Interviewer: What is the target?

Designer: A putative pterin-4-alpha-carbinolamine dehydratase from Vulcanisaeta. The site is mostly helical and rich in glutamate, with some basic and hydrophobic residues.

Interviewer: The target sequence is: MPLTREEVIKSLPQGWRLEGNYIVRELEFKEFMDCINFINELAQIAEAEEHHPDMIITWKHLTLRLTTHDEGGITQLDIEMARKINELISRWQGKIQSQK

The starting antibody Fv is: VH: EVQLVESGGGLVQPGGSLRLSCAASGFTSSYYMIHWVRQSPGKGLEWVARIKEKGIYTRYADSVKGRFTISADTSKNTAYLQMNSLRAEDTAIYYCSRNNRNSLTLFQYWGQGTLVTVSS VL: DIQMTQSPILLSASVGDRVTITCRASQDILSYVAWYQQRTNGSPRLLIYSASRLQSGVPSRFSGSRSGTDFTLTISSLQPEDIADYYCQQYYRVLFTFGAGTKVEIK

Predicted starting complex, target first:
């Protein structure tokens, strides 16, 4: 069951923003291959959870978008995945340029 | 007070079949995974299979792929492990495990286990 | 597959001792490690998750830590009821894998 807007805002992990029915994180990597390597690591987490973000790559820029399509909105699954992605991001800080 | 109870273990000949059940009660999470894990003296604890709460997403250990099928009946709060083409190395205590209000992949709570013996 | 190499296999200690069990992952698994206790004739019981988080109802003498791919479970003051087998486990990716276990006994 989808979270309310208030519940999402309360639970939103650092660096993520609410956009419609998605929570969104944008990253810019120092190198294209750093972005690709990050995505490969993220893919392992997504496969283990059976919950996959949209991953949109433009060169060194990565946009991650999370929603629960079956529910038509944002659920606890999206919040938990965002937290795990933040843990992964913390391991990649040396490869990431400043957040916007 | 969450509880998991496994049943359906027993003695079976090689090549035979068994169906294990894992009945859950007291859980409050809307999103969860159910895992089967087995324990034997030779291999210790070995993850076997998992299914996500709606019964669509399944994964299997390589050692059981093609022989075991995990399924779930959410209306009965019960998961099943159908074990076919059983081998001696499948002899183990089989546990089910499930999360409650924590990571989907965490083996948070465990049942008491059910013994499967595969012997001629 | 991610191997979890656990040591020691056998640990003999006295009541009140500080006990440390280690587990090394064969690759980076972030903090996705759990520790379990299994008493004789019992089932596994979760003690620690996320490398260092204490499961509800577990005594505070249990703690966990991480350094890179090395993980530790510590019992600050061993009690008689802590005699058990202990297992580490990665829950980072399928196939989920366990350490071989550590038997803790009173000398």
């Amino acid at each position: 069951m989808p979270l309310t807007r208030e519940e999402v805002i309360k639970s939103l992990p650092q660096g993520w923003r609410l956009e419609g029915n998605y929570i969104v994180r944008e990253l810019e990597f120092k190198e294209f291959m750093d972005c690709i390597n990050f995505i490969n690591e993220l893919a392992q987490i997504a496969e283990a959870e059976e919950h996959h973000p949209d991953m949109i790559i433009t060169w060194k820029h990565l946009t991650l978008r999370l929603t629960t399509h079956d529910e038509g909105g944002i659920t606890q699954l999206d919040i938990e995945m965002a937290r795990k992605i933040n843990e992964l991001i913390s391991r990649w800080q040396g490869k990431i340029q400043s957040q916007k | 007070e969450v509880q998991l109870v496994e049943s359906g273990g027993g003695l079976v000949q090689p090549g035979g079949s068994l169906r294990l059940s894992c009945a859950a009660s007291g859980f409050t999470s809307s999103y969860y995974m159910i895992h089967w894990v087995r324990q034997s003296p030779g291999k210790g604890l070995e993850w076997v299979a998992r299914i996500k709460e709606k019964g669509i997403y399944t994964r299997y250990a390589d050692s059981v792929k093609g022989r075991f099928t995990i399924s779930a009946d959410t209306s009965k709060n019960t998961a099943y492990l159908q074990m076919n083409s059983l081998r001696a190395e499948d002899t183990a205590i089989y546990y089910c495990s499930r999360n409650n209000r924590n990571s989907l992949t965490l083996f948070q709570y465990w049942g008491q286990g059910t013994l499967v013996t595969v012997s001629s | 597959d991610i191997q979890m190499t656990q040591s020691p296999i056998l640990l003999s200690a006295s009541v009140g001792d500080r006990v440390t069990i280690t587990c090394r992952a064969s690759q980076d698994i972030l903090s996705y490690v759990a520790w379990y206790q299994q008493r004789t004739n019992g089932s596994p019981r979760l003690l620690i998750y996320s490398a260092s988080r204490l499961q509800s109802g577990v005594p505070s003498r249990f703690s966990g830590s991480r350094s890179g791919t090395d993980f530790t479970l510590t019992i600050s003051s061993l009690q008689p009821e802590d005699i058990a087998d202990y297992y580490c486990q990665q829950y980072y990716r399928v196939l989920f894998t366990f350490g071989a276990g550590t038997k803790v006994e009173i000398k």

Its heavy chain (HC) and light chain (LC) are each numbered sequentially. How does it sit?

Designer: The HC faces mainly the target's E47 to E50, E71 and L77, while the LC covers E41 to I45 and K84 to R91. All structures and binding effects here come from scoring computer-built interfaces, not from measurement.

Interviewer: The first step combines HC K54A with LC D28E and S31R. What happens?

Designer: It is predicted to impair binding severely. Originally, HC K54 and LC D28 form salt bridges with the target's E71 and R91, and LC S31 hydrogen-bonds to E87. The variant has no reliable pose, and the blame cannot be divided among the mutations.

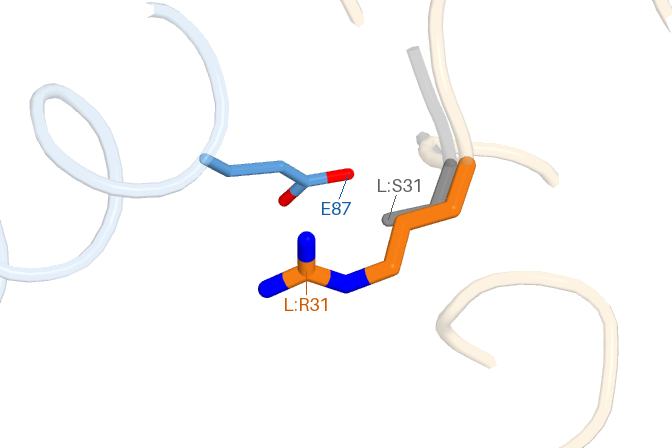
LC S31R is overlaid on the earlier pose near E87, with the old side chain gray, the new one orange and target residues blue. Each close-up shows one of several predicted models, with close polar atoms joined by dashes; some don't hold up in repeat predictions, and the text doesn't count them.

Interviewer: What about HC L104R, in CDR-H3?

Designer: The modelled interface improves, making this the running best. Leucine rests against the target's L77. Arginine keeps that contact, adds packing and a backbone hydrogen bond with E49, and hydrogen-bonds to the backbone of E50. A long, positive side chain plausibly suits this acidic patch. Elsewhere, LC R53 gains a salt bridge with E80, while HC R59 loses its bridge with E50.

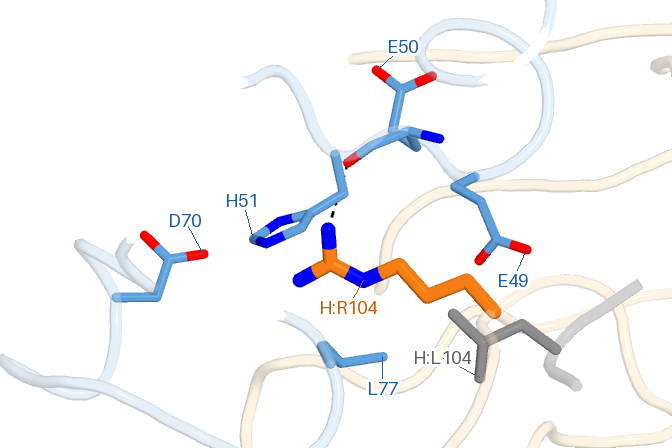
HC L104R is shown with target E49, E50, H51, D70 and L77.

Interviewer: And HC Y57L, in CDR-H2?

Designer: That variant is predicted to bind far more weakly. The tyrosine only grazes the target's E50, yet with leucine no dependable pose emerges. So slight a contact does not explain the loss.

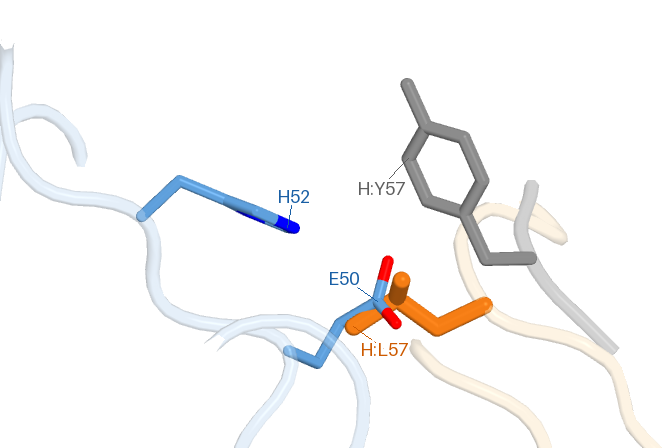
HC Y57L is overlaid on the earlier pose by target E50 and H52.

Interviewer: Suppose HC Y57T comes with LC Y32Q, in CDR-L1?

Designer: The pair is superior by the score and joins the running best. HC T57 packs against the target's E50 and hydrogen-bonds to it. LC Q32 still lies against K84, with a hydrogen bond to that residue replacing tyrosine's bond to its backbone. Smaller polar groups may suit these charged neighbours, though neither mutation is tested alone.

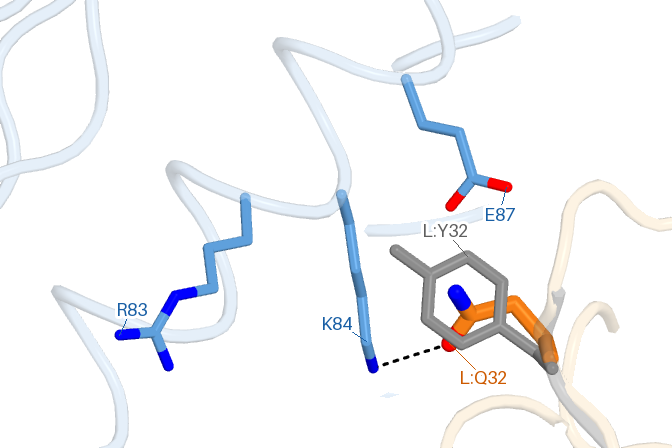
LC Y32Q appears with target R83, K84 and E87.

Interviewer: What does HC R101P do in CDR-H3?

Designer: Predicted binding is essentially unchanged, so it is not adopted. Arginine and proline both just brush the target's Q76 and L77, although HC N102 gains a hydrogen bond to Q76. The arginine appears to contribute little.

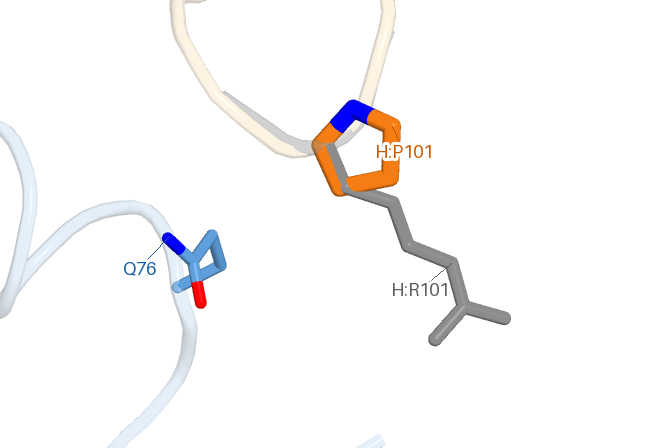
HC R101P is shown beside target Q76.

Interviewer: How does LC L30V fare, in CDR-L1?

Designer: The modelled interface deteriorates sharply. Leucine nestles against the target's E87, L88 and R91, whereas valine yields no trustworthy pose. Although also hydrophobic, it may be too short for that surface.

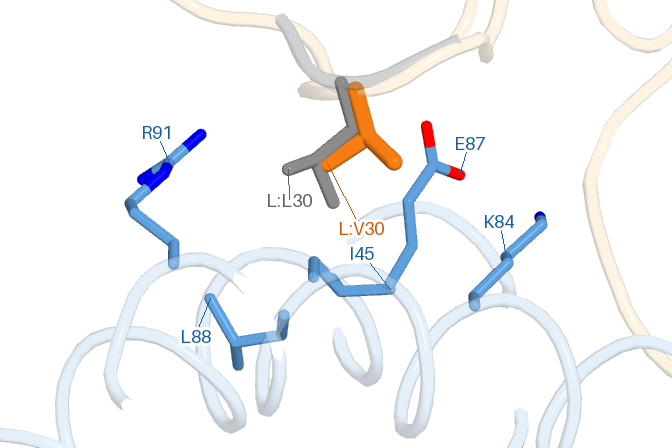
LC L30V is overlaid on the earlier pose among target I45, K84, E87, L88 and R91.

Interviewer: And LC L30P?

Designer: It is far inferior by the score. The leucine's packing again gives way to an uncertain pose. Proline also lacks reach and constrains the backbone, so both results suggest that leucine's length and shape matter.

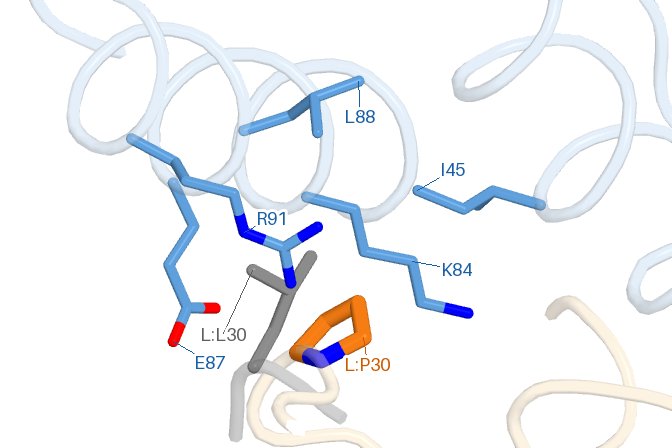
LC L30P is overlaid on the earlier pose among target I45, K84, E87, L88 and R91.

Interviewer: What comes of HC M33Y, in CDR-H1?

Designer: It is predicted to impair binding greatly. Methionine packs against the target's E50. Tyrosine does too and adds a hydrogen bond, while HC R59 regains its salt bridge there. These gains do not explain the result, though a rigid ring may fit less comfortably than flexible methionine.

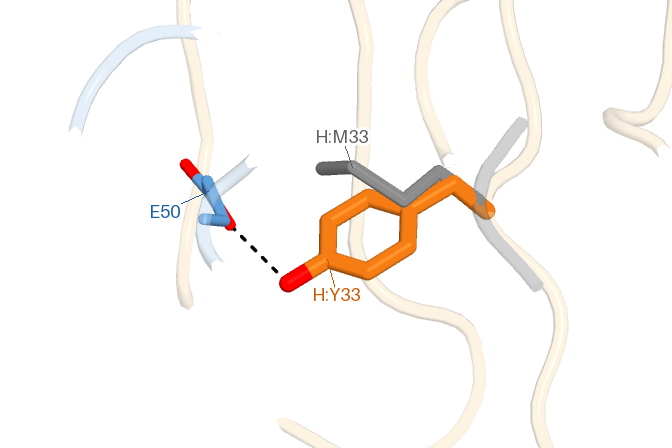
HC M33Y is drawn with target E50.

Interviewer: Back in CDR-H3, what about HC T105N?

Designer: It is about level by the score, so threonine stays. Threonine packs against and hydrogen-bonds to the target's E49. Asparagine bonds to the backbone of A48 instead, and HC R104 loses its packing on E49. The exchange seems roughly even.

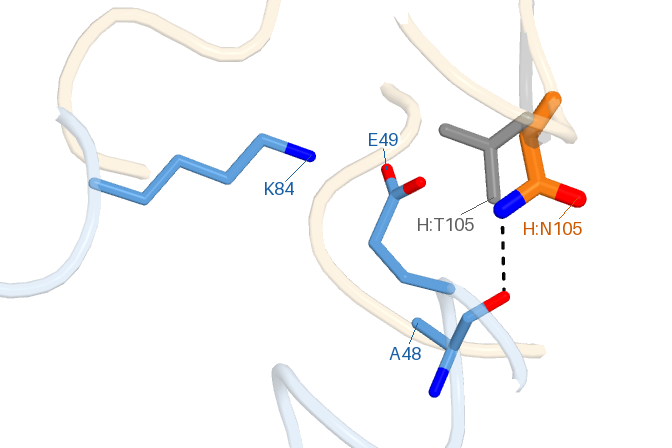
HC T105N is shown with target A48, E49 and K84.

Interviewer: What if LC R53E reverses a charge in CDR-L2?

Designer: The variant is predicted to bind more weakly. Arginine sits near the target's like-charged R83, so reversal might look helpful, but glutamate makes no lasting contact. HC N102 also loses its packing on E80, and HC S29 its hydrogen bond to E71. The nearby E80 may favor a positive residue here.

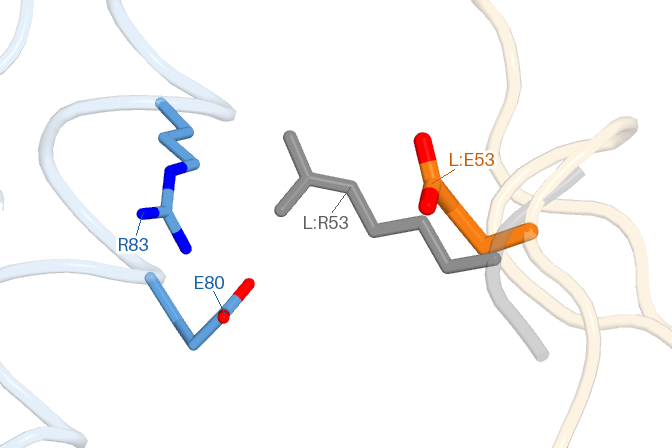
LC R53E appears with target E80 and R83.

Interviewer: How about HC T105S?

Designer: This is predicted to improve binding and enters the running best. Serine gives up threonine's packing on the target's E49, but keeps the hydrogen bond and adds one to the backbone of A48. Losing the methyl group may let the hydroxyl reach both partners.

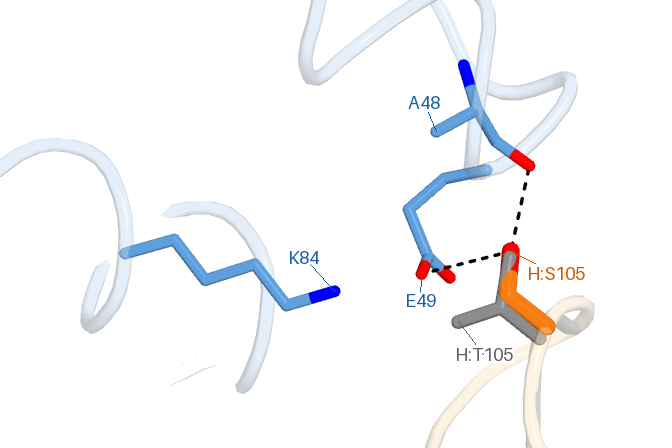
HC T105S is shown with target A48, E49 and K84.

Interviewer: What happens with HC S29N, R50N and T57S together?

Designer: The modelled interface deteriorates badly. HC S29 hydrogen-bonds to the target's E71, while HC R50 bonds to the backbones of E47 and A48 and forms a salt bridge with E50. Neither asparagine holds a stable contact. HC S57 trades packing on E50 for a hydrogen bond, and HC K52 loses its bridge with D70. Removing the arginine is a likely cause, but this step does not isolate it.

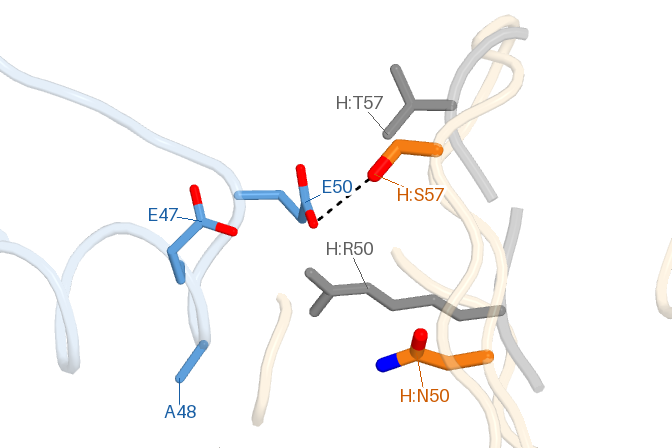
HC R50N and T57S are drawn with target E47, A48 and E50.

Interviewer: And HC S103P, in CDR-H3?

Designer: Much weaker binding is predicted. Serine hydrogen-bonds to the target's E49, and the proline variant finds no convincing pose. Proline has neither a hydroxyl nor a backbone NH, and may also distort the loop.

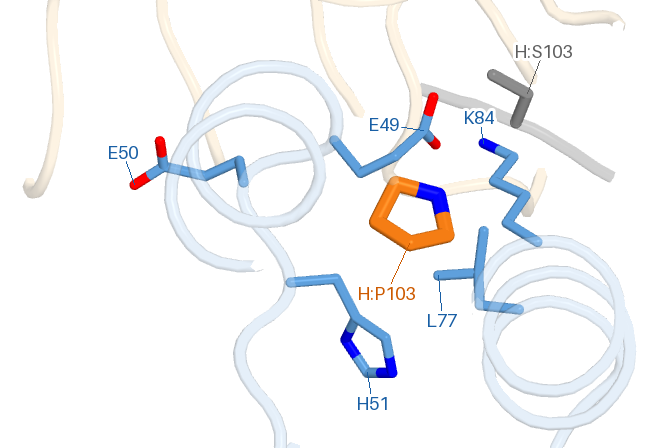
HC S103P is overlaid on the earlier pose near target E49, E50, H51, L77 and K84.

Interviewer: What does HC S105G give?

Designer: A design far inferior by the score. Serine bonds to the target's A48 backbone and E49, while glycine leaves the pose unresolved. Since threonine and asparagine also work here, a small polar side chain seems important, and glycine may loosen the loop too.

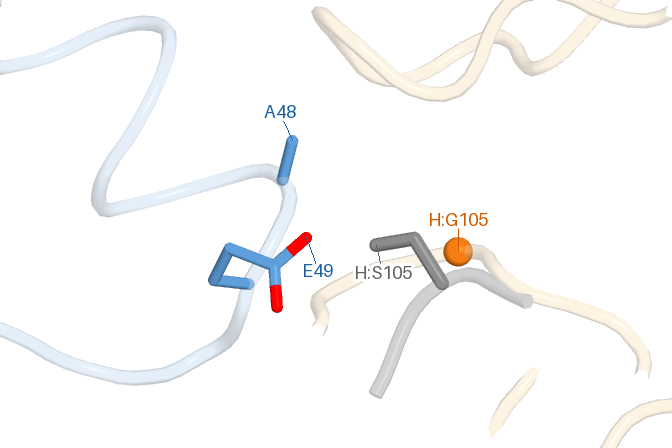
HC S105G is overlaid on the earlier pose by target A48 and E49.

Interviewer: How do HC R101E and L106I fare alongside LC V94L, in CDR-L3?

Designer: Together they are predicted to bind more tightly, and all carry into the running best. HC 101 packs against the target's Q76 before and after, LC 94 likewise stays on A48, and HC 106 makes no persistent contact either way. HC R59 recovers its salt bridge with E50. Subtler fit or loop shape may be responsible, but no single mutation can be credited.

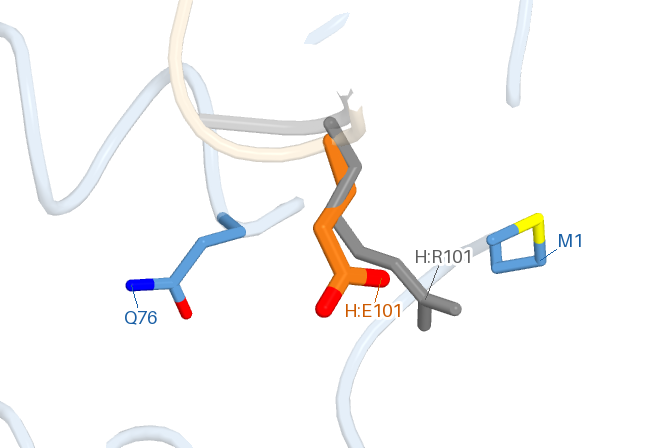
HC R101E is shown with target M1 and Q76.

Interviewer: What about HC E101A with S105G?

Designer: The combination is predicted to impair binding heavily. No reliable pose remains to replace the glutamate's packing on the target's Q76 and the serine's bonds to A48 and E49. Glycine is already damaging alone, so this says little about alanine.

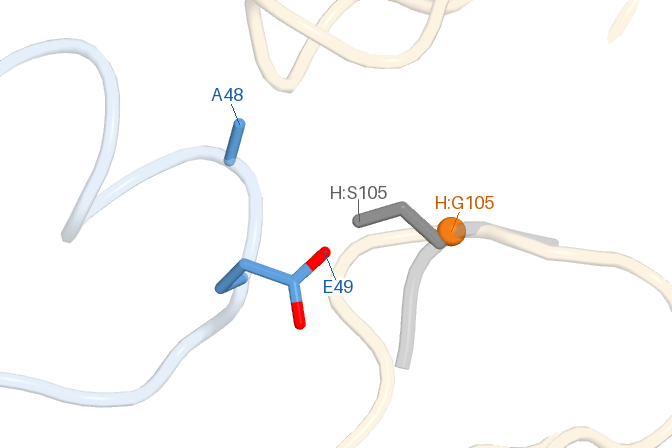
HC S105G is overlaid on the earlier pose beside target A48 and E49.

Interviewer: And LC Y91L, in CDR-L3?

Designer: The modelled interface deteriorates greatly. Tyrosine lightly touches the target's A48, E49 and K84, and leucine only A48. Neighbours suffer too: HC S105 and LC L94 lose their contacts with A48, and HC E101 with Q76. The ring may support the surrounding loops.

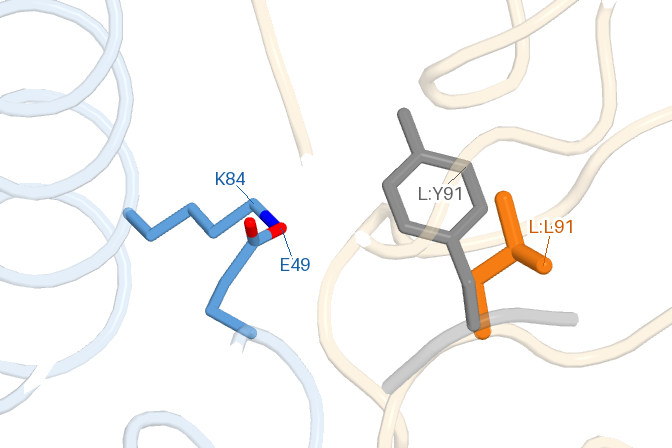
LC Y91L appears with target E49 and K84.

Interviewer: Which design is best overall?

Designer: The one carrying HC Y57T, R101E, L104R, T105S and L106I with LC Y32Q and V94L. It is far superior to the start by the score, and its interface is predicted with confidence.

Its sequence is: VH: EVQLVESGGGLVQPGGSLRLSCAASGFTSSYYMIHWVRQSPGKGLEWVARIKEKGITTRYADSVKGRFTISADTSKNTAYLQMNSLRAEDTAIYYCSRNNENSRSIFQYWGQGTLVTVSS VL: DIQMTQSPILLSASVGDRVTITCRASQDILSQVAWYQQRTNGSPRLLIYSASRLQSGVPSRFSGSRSGTDFTLTISSLQPEDIADYYCQQYYRLLFTFGAGTKVEIK

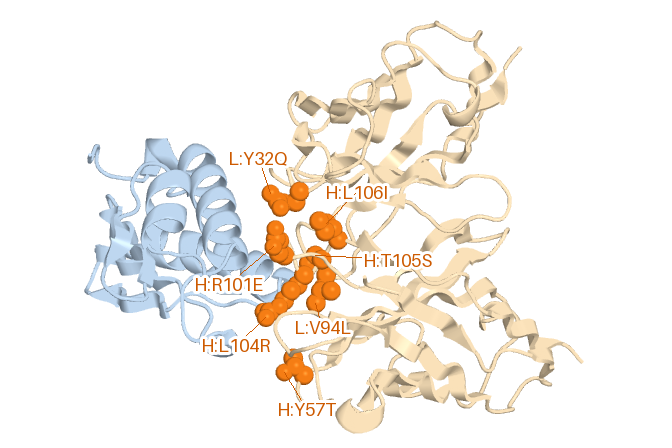
The whole final complex shows the target in pale blue, the binder in pale orange and the changed side chains as orange spheres.

Interviewer: So what does this target want from a binder?

Designer: The predictions favor positive and small polar side chains around its acidic E47 to E50 stretch. That means arginines at HC 50, 59 and 104, serines at HC 103 and 105, and methionine at HC 33. Nearby, HC K52 pairs with D70 and LC R53 with E80. On the helix bearing E87, L88 and R91, they favor leucine at LC 30, flanked by LC D28 for a salt bridge and LC S31 for hydrogen bonding. LC Y91 is worth keeping despite its light contact.

They disfavor valine or proline at LC 30, glutamate at LC 53, leucine at HC 57 or LC 91, tyrosine at HC 33, proline at HC 103 and glycine at HC 105. An extra hydrogen bond alone does not guarantee better predicted binding, and a residue that scarcely meets the target may still be hard to replace.